User: How can a small helical binder grip a site where nonpolar side chains on a helix sit among loops carrying charges and exposed backbone? The target is a Uma2 family endonuclease from a Thermomicrobiales bacterium.

Target sequence: MVTTRTITAAELLVMGSDVPYELIQGELVSVSPSSIKSNMILSNIHGAIFAFVRSRKLGLLSVGEGGYLLESNPDTVVAPDIGFVVRDRLPDPIPARGYLPVRPDLIVEVISPTDERSEIERKQALYDRIEVPVVWWIDPRRETASVHVPGQPVQVIDRTGQLDGGDLLPGFTLKLAEIFDEL

Starting 69-residue minibinder: MKTKDEQLEEAYRDAGRLLARSGGRSSLEDYMRFISIRSRFEELAGDDYTVEDFRRRVLVALDEERRKQ

Structure prediction before any mutation:
């Protein structure tokens, strides 16, 4: 009898592929390439957070393909567009190899035109399950941000508003117009 | 005392066995053991071997272990 089996994070590391993959509860999920516009928006967001975090030594900020091992047995490995881990929750030393086995405190995802709604919902369900304290979904088409905090209604912010770092990044603000009005 | 080549062989065979026995499910501890084995391989190999060399050798060892099962 042939059984469907899950893939481990270690197996993902050795597989090699022309196409990047994530792993959700042991299932491979292909990652679509992002557009140049989505990358510009990501760069604007990352730059603002980086300036704030770095000057205050608040923690580790990742961008792009930095992978996190978020669940085990079966394994979940995702690479959010931006991940932030407060300094006190980082391993010492930070691993030079493989995935960081620490849940981020902030995740930022920039929606790509090729992203399907079901994929976005699956990722948010994961972030809910592992209780990520703050998740920002940036929608370039609608020019909005959706803010997810456990136990709170989703807050939707349009381009007249701003993202607020809250208790996680005290004093941080980022106007949505600055994210989207680069051109 | 084991030679460098024997230690490198042991490392990627240990990794292959670890992957083979997981059955697609492994603990965080097993994951960290895999990372430790990879780090040991890289320390021994220095600049003579690449991450791709490690991956290929581990995949060969994994295939061999799966054929025994």
């Amino acid at each position: 009898m042939v059984t469907t089996r899950t893939i481990t994070a270690a197996e993902l590391l050795v597989m090699g592929s022309d196409v990047p993959y994530e792993l959700i509860q042991g299932e491979l999920v292909s990652v679509s390439p992002s557009s140049i516009k989505s990358n510009m928006i990501l760069s604007n967001i990352h730059g603002a957070i980086f300036a704030f975090v770095r000057s205050r030594k608040l923690g580790l900020l990742s961008v792009g393909e930095g992978g996190y091992l978020l669940e085990s047995n079966p394994d979940t490995v995702v690479a959010p567009d931006i991940g932030f881990v407060v300094r006190d929750r980082l391993p010492d030393p930070i691993p030079a190899r493989g995935y960081l086995p620490v849940r981020p405190d902030l995740i930022v995802e920039v929606i790509s035109p090729t992203d399907e709604r079901s994929e976005i919902e699956r990722k948010q369900a994961l972030y809910d399950r592992i209780e990520v304290p703050v998740v920002w979904w940036i929608d370039p088409r609608r020019e909005t941000a959706s803010v997810h905090v456990p136990g709170q209604p989703v807050q939707v912010i349009d381009r007249t508003g701003q993202l607020d770092g809250g208790d996680l990044l005290p004093g941080f603000t980022l106007k949505l117009a600055e994210i989207f009005d680069e051109l | 005392m084991k030679t460098k080549d024997e230690q490198l062989e042991e490392a990627y065979r240990d990794a292959g066995r670890l992957l083979a026995r997981s059955g697609g499910r492994s603990s965080l501890e097993d994951y960290m053991r895999f990372i430790s084995i990879r780090s040991r391989f890289e320390e021994l190999a220095g600049d003579d071997y690449t991450v791709e060399d490690f991956r290929r050798r581990v995949l060969v060892a994994l295939d061999e272990e799966r054929r025994k099962q």

Model: It has to cover the nonpolar surface while giving partners to the polar groups it buries. Here the binder's three helices surround the target's Ala10, Leu13 and Val14, while a binder loop meets target Thr6, Asn73 and Pro74. All structures and binding effects discussed here are computed, not measured.

User: Each variant mutates the best design so far. What does L19K/F34W do? Binder Leu19, in helix 1, lies against target Ala10, Glu11 and Val14, and Phe34, in helix 2, covers target Ala10, Leu13 and Val14.

Model: It is strongly disfavored by the calculation, with no reliable bound structure. A charge beside the nonpolar patch or an oversized ring over it could be responsible.

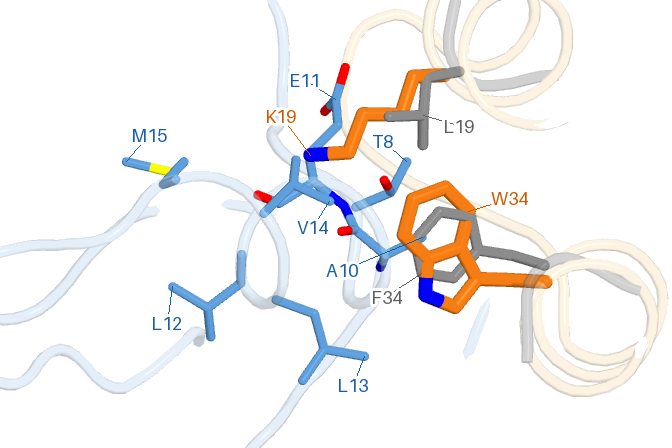
L19K/F34W laid onto the earlier design's pose near target Ala10, Leu13 and Val14, with old side chains gray, new ones orange and target residues blue. Throughout, dashed lines are the polar contacts of just the one model drawn; the text counts only contacts that most of the models share.

User: And K4R/R25S/L28A/R66E? Lys4 has no steady contact, loop residue Arg25 rests on target Pro74, and Leu28 grazes target Leu69, Ser72 and Pro101. Arg66 forms a salt bridge with target Glu11, near target Arg5.

Model: Predicted affinity falls sharply, and the binder's placement is uncertain. Glu66 might repel target Glu11, and the shorter side chains might give up packing, but no single cause is isolated.

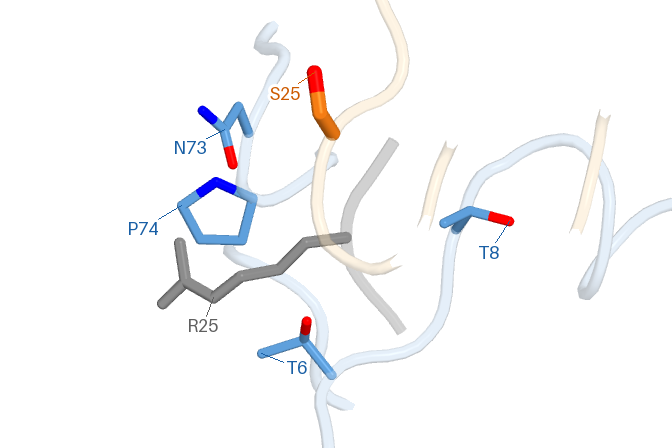
R25S beside target Thr6, Asn73 and Pro74.

User: What about L19F/S22D/F34Y/R55K? Leu19 and Phe34 cover the target helix, and Ser22 brushes target Thr8 and Glu11. Arg55, in helix 3, touches target Val14 and hydrogen-bonds to the backbone of Leu13, Val14 and Met15.

Model: This variant is predicted to bind far more weakly, without a dependable pose. Lysine probably cannot reproduce arginine's spread of hydrogen bonds, though the added bulk or an acid near target Glu11 could matter as much.

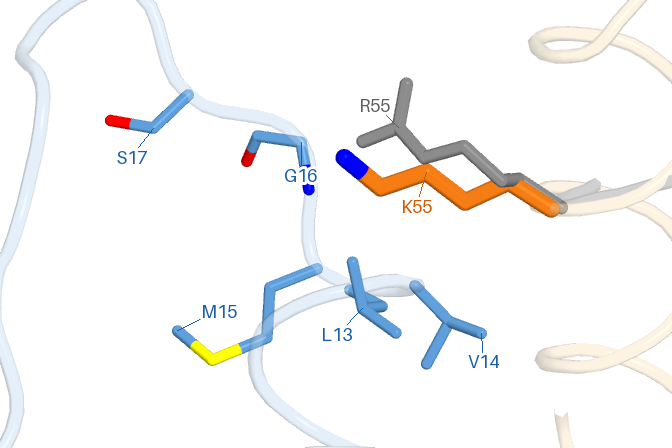
R55K laid onto the earlier design's pose, beside target Leu13, Val14 and Met15.

User: How does R38W fare? Arg38, in helix 2, sits close to the like-charged target Arg97.

Model: Predicted affinity rises, making this the best design so far. Trp38 packs against target Leu13 and Arg97. The likely benefit is twofold: a repulsion disappears, and a broad ring arrives that suits both a leucine and the flat, charged end of an arginine.

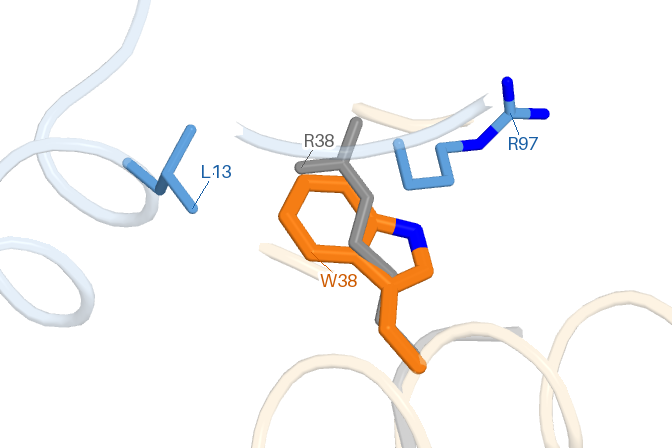
R38W with target Leu13 and Arg97.

User: With Trp38 in place, what does R25Y/S26A/E42F/R66I do? Arg25 now touches target Asn73 and Pro74 and hydrogen-bonds to the Asn73 backbone, as does Ser26's backbone. Glu42 and Arg66 form salt bridges with target Arg97 and Glu11, respectively.

Model: The calculation disfavors it. Tyr25 lies against target Thr6 and Asn73, Ala26 against Thr8, and Phe42 against Arg97, while Ile66 has no steady partner. The new packing apparently cannot repay the lost hydrogen bonds and salt bridges.

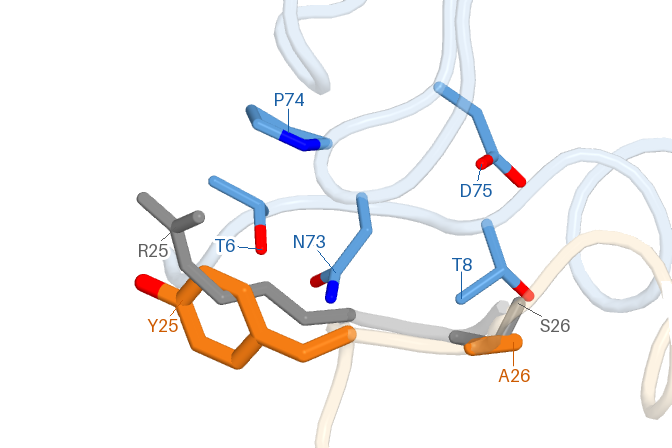
R25Y/S26A among target Thr6, Thr8, Asn73 and Pro74.

User: And G24P? Gly24, in the binder loop, makes a backbone hydrogen bond to target Thr6.

Model: Binding is predicted to be weaker. Pro24 only skims target Thr6, and neighboring Arg25 loses its hydrogen bond to target Asn73 and its contact with Pro74. Proline lacks a backbone NH and restricts the chain's shape, so it plausibly distorts the loop.

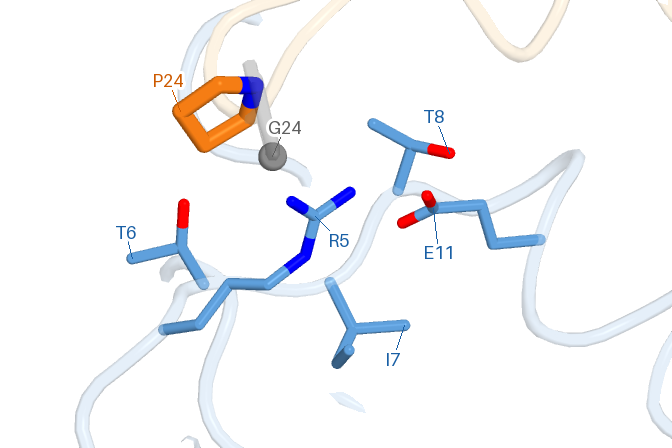
G24P near target Arg5, Thr6 and Ile7.

User: What happens with L19N/L28F? Leu19 currently rests on target Ala10, and Leu28 lightly touches target Leu69, Ser72 and Pro101.

Model: Predicted affinity falls. Phe28 gains packing with target Leu69 and Pro101, but Asn19 hardly reaches Thr8, Ala10 and Glu11. Binder Arg25 again loses its Asn73 hydrogen bond and Pro74 contact. A short polar side chain may cover the target helix poorly, though Phe28 could also be shifting the loop.

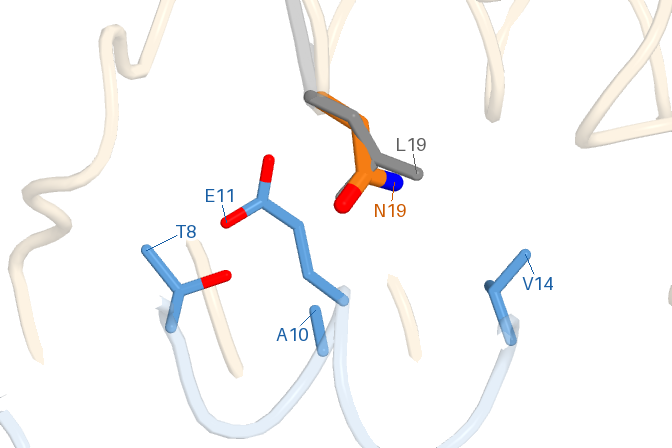
L19N facing target Thr8, Ala10 and Glu11.

User: And S27Q/Y31Q/E42I/V58I? Ser27 grazes target Ser72, Glu42 pairs with target Arg97, and Val58 touches target Val14. Tyr31, in helix 2, contacts target Ala9, Ala10, Leu13, Leu69 and Tyr99, and hydrogen-bonds to the Tyr99 backbone.

Model: The calculation heavily disfavors this variant and yields no trustworthy complex. Losing Tyr31 is a reasonable suspect, since its ring joins several parts of the target while its hydroxyl can satisfy the backbone. The other mutations may contribute.

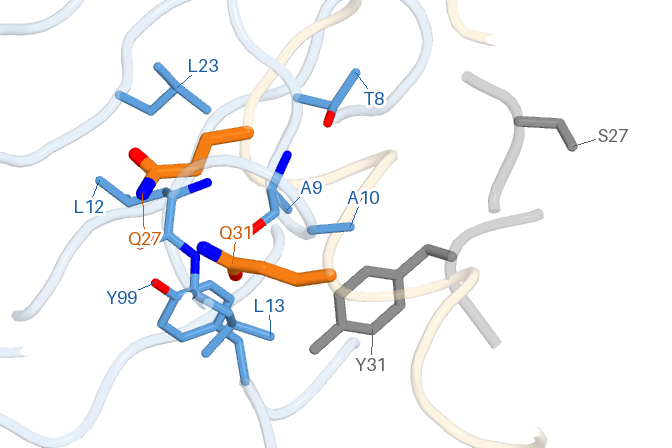
Y31Q/S27Q laid onto the earlier design's pose, near target Ala9, Leu13 and Tyr99.

User: What about L19N/Y31I/M32I/R66Y? Leu19 meets target Ala10, Tyr31 fills the site by target Tyr99, Met32 brushes target Pro101, and Arg66 pairs with target Glu11.

Model: Much weaker binding is predicted, and the pose is unresolved. Isoleucine is nonpolar but lacks tyrosine's reach and hydroxyl, which may matter at position 31. Asn19 and the removal of Arg66's charge cloud that interpretation.

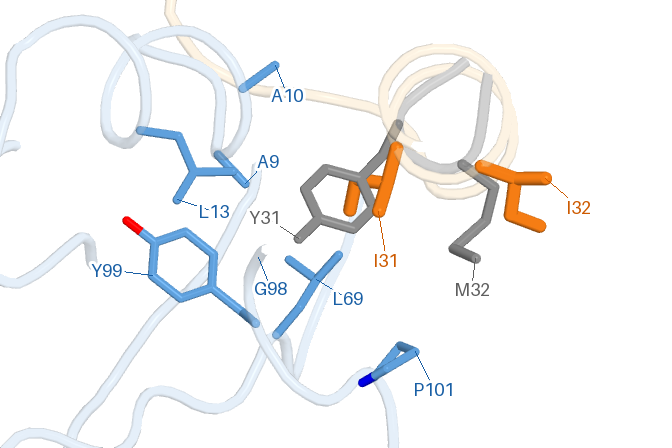
Y31I/M32I laid onto the earlier design's pose, near target Leu69, Tyr99 and Pro101.

User: How does L19H/E42V compare? Leu19 touches target Ala10, and Glu42 has both packing and a salt bridge with target Arg97.

Model: Predicted affinity drops steeply. His19 contacts target Ala10 and Glu11, and Val42 still touches Arg97, but the salt bridge is gone, along with binder Arg25's Asn73 hydrogen bond and Pro74 contact. These losses may contribute, as may valine's low helix propensity, but the contacts do not fully explain so large a fall.

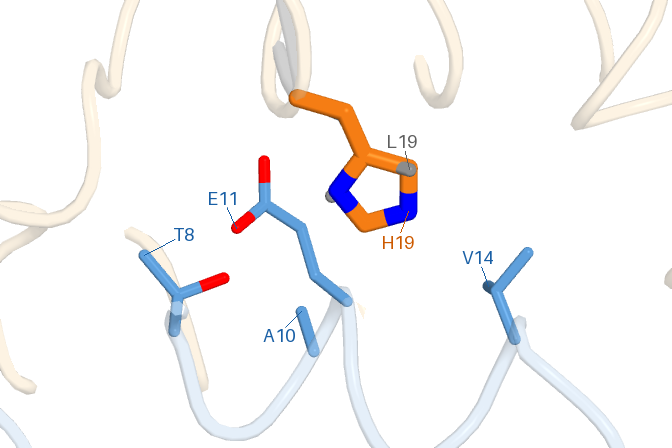
L19H beside target Ala10, Glu11 and Val14.

User: And S26L/I35M? Ser26 shares a backbone hydrogen bond with target Asn73, and Ile35, in helix 2, lies against target Arg97.

Model: This pair is disfavored by the calculation. Met35 reaches target Leu13 as well as Arg97, while binder Glu42 stops packing against Arg97. Leu26 touches target Thr8 and loses the Asn73 bond, just as Ala26 does. Serine may therefore help set the loop's shape, even though the bond itself uses backbone atoms.

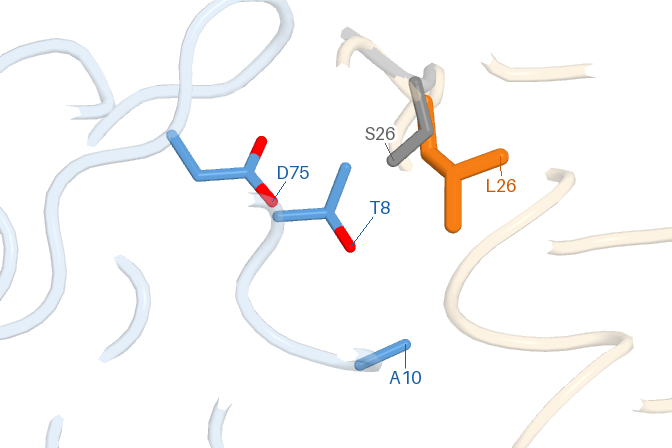
S26L near target Thr8 and Asp75.

User: What does R25F do alone? Arg25 lies along target Asn73 and Pro74 and hydrogen-bonds to the Asn73 backbone.

Model: It is predicted to bind more weakly. Phe25 keeps both packing contacts and adds target Thr6, but cannot make the hydrogen bond. This suggests that arginine's polar tip is worth more here than extra nonpolar contact.

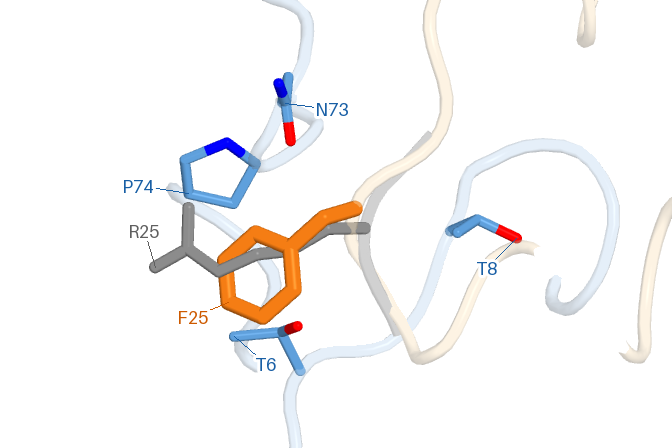
R25F with target Thr6, Asn73 and Pro74.

User: What about S39N/L59K? Ser39, in helix 2, has no steady target contact, and Leu59, in helix 3, rests on target Val14.

Model: The calculation favors it, and it becomes the best design so far. Asn39 hydrogen-bonds to target Arg97, as does binder Tyr49, although Glu42 loses its packing there. Lys59 keeps the Val14 contact, touches target Met15 and hydrogen-bonds to its backbone. Both new side chains seem able to reach polar groups at the rim, so the credit cannot be divided.

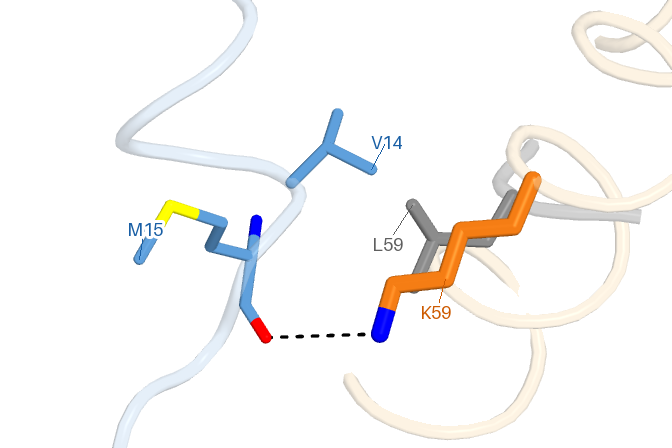
L59K beside target Val14 and Met15.

User: Building on that, what does W38Y/E42D do? Trp38 lies against target Leu13 and Arg97, and Glu42 forms a salt bridge with Arg97.

Model: Predicted affinity is essentially unchanged, so Trp38 and Glu42 stay. Tyr38 keeps both contacts, and Asp42 keeps the salt bridge and packs against Arg97. Elsewhere, gains at binder Met32, Phe34 and Asn39 accompany losses at Ser26 and Tyr31. Preserving an aromatic ring and a negative charge probably preserves what matters near target Arg97.

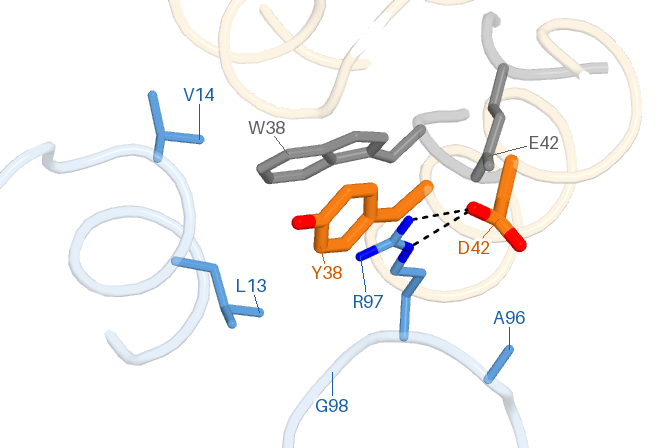
W38Y/E42D near target Leu13, Ala96 and Arg97.

User: And L19M/G24D/Y31K/R55I? Leu19 touches target Ala10 and Glu11. Gly24 hydrogen-bonds to target Thr6, Tyr31 to the target Tyr99 backbone, and Arg55 to the target Leu13 backbone while touching Val14 and Gly16.

Model: Predicted affinity falls a long way, with no credible bound arrangement. Lys31 would put a charge in largely nonpolar surroundings, Ile55 has no side-chain hydrogen-bond donor, and Asp24 may strain the loop. Any of these could be responsible.

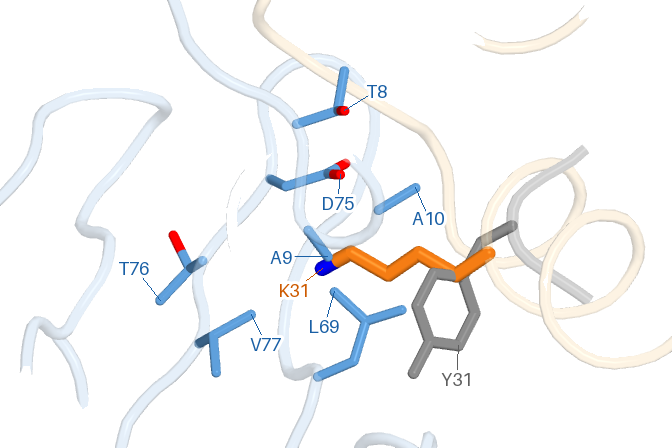
Y31K laid onto the earlier design's pose, near target Ala9, Ala10 and Leu69.

User: How does L19I/F54W/R55Q/R57L fare? Leu19 contacts target Ala10 and Glu11, and Arg55 bonds to the target Leu13 backbone and touches Val14 and Gly16. Phe54 and Arg57, in helix 3, have no steady target contact.

Model: This variant is predicted to bind more tightly and is carried forward. Ile19 adds target Val14 to its contacts, Gln55 keeps the Leu13 hydrogen bond and Val14 packing, Trp54 grazes Val14, and Leu57 stays clear of the target. Binder Phe34 gains packing with target Leu13 and Glu42 with Arg97, while Arg25, Tyr31 and Tyr49 each lose a contact. A closer fit around the target helix may explain the gain, but no mutation is isolated.

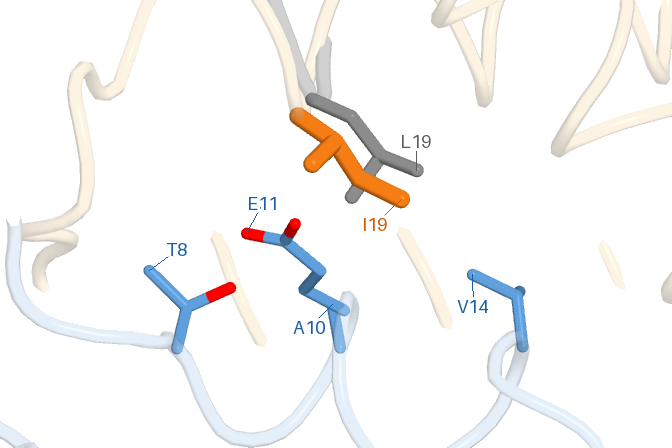
L19I against target Ala10, Glu11 and Val14.

User: Which design is best overall?

Model: The one carrying L19I/R38W/S39N/F54W/R55Q/R57L/L59K. It is predicted to bind far more tightly than the starting design, with a confidently modelled interface.

Final sequence: MKTKDEQLEEAYRDAGRLIARSGGRSSLEDYMRFISIWNRFEELAGDDYTVEDWQRLVKVALDEERRKQ

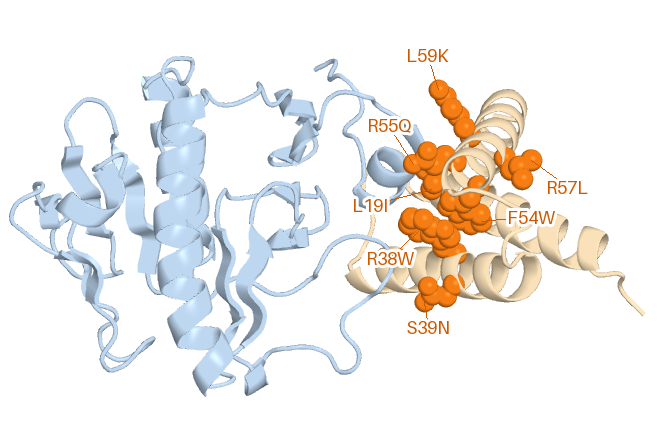
The whole final complex, with the target pale blue, the binder pale orange and side chains that differ from the start as orange spheres.

User: What does this target want from a binder?

Model: The predictions favor nonpolar cover for target Ala10, Leu13 and Val14, supplied by binder Ile19, Phe34 and Val58, with Tyr31 reaching across to target Tyr99. Near target Arg97, they favor an aromatic residue at binder position 38 over arginine, alongside Asn39 and an acid at 42.

They also favor keeping hydrogen bonds to the target backbone, through the binder's Gly24, Arg25 and Ser26 loop and through Gln55, and keeping Arg66 opposite target Glu11. Lys59 arrives in a favored pair, but its contacts do not persist in the final model.

The predictions argue against proline at binder position 24 and against trading Arg25's hydrogen bond for a ring. Variants that replace Tyr31 or put a polar residue at 19 are also disfavored, though always with other mutations present.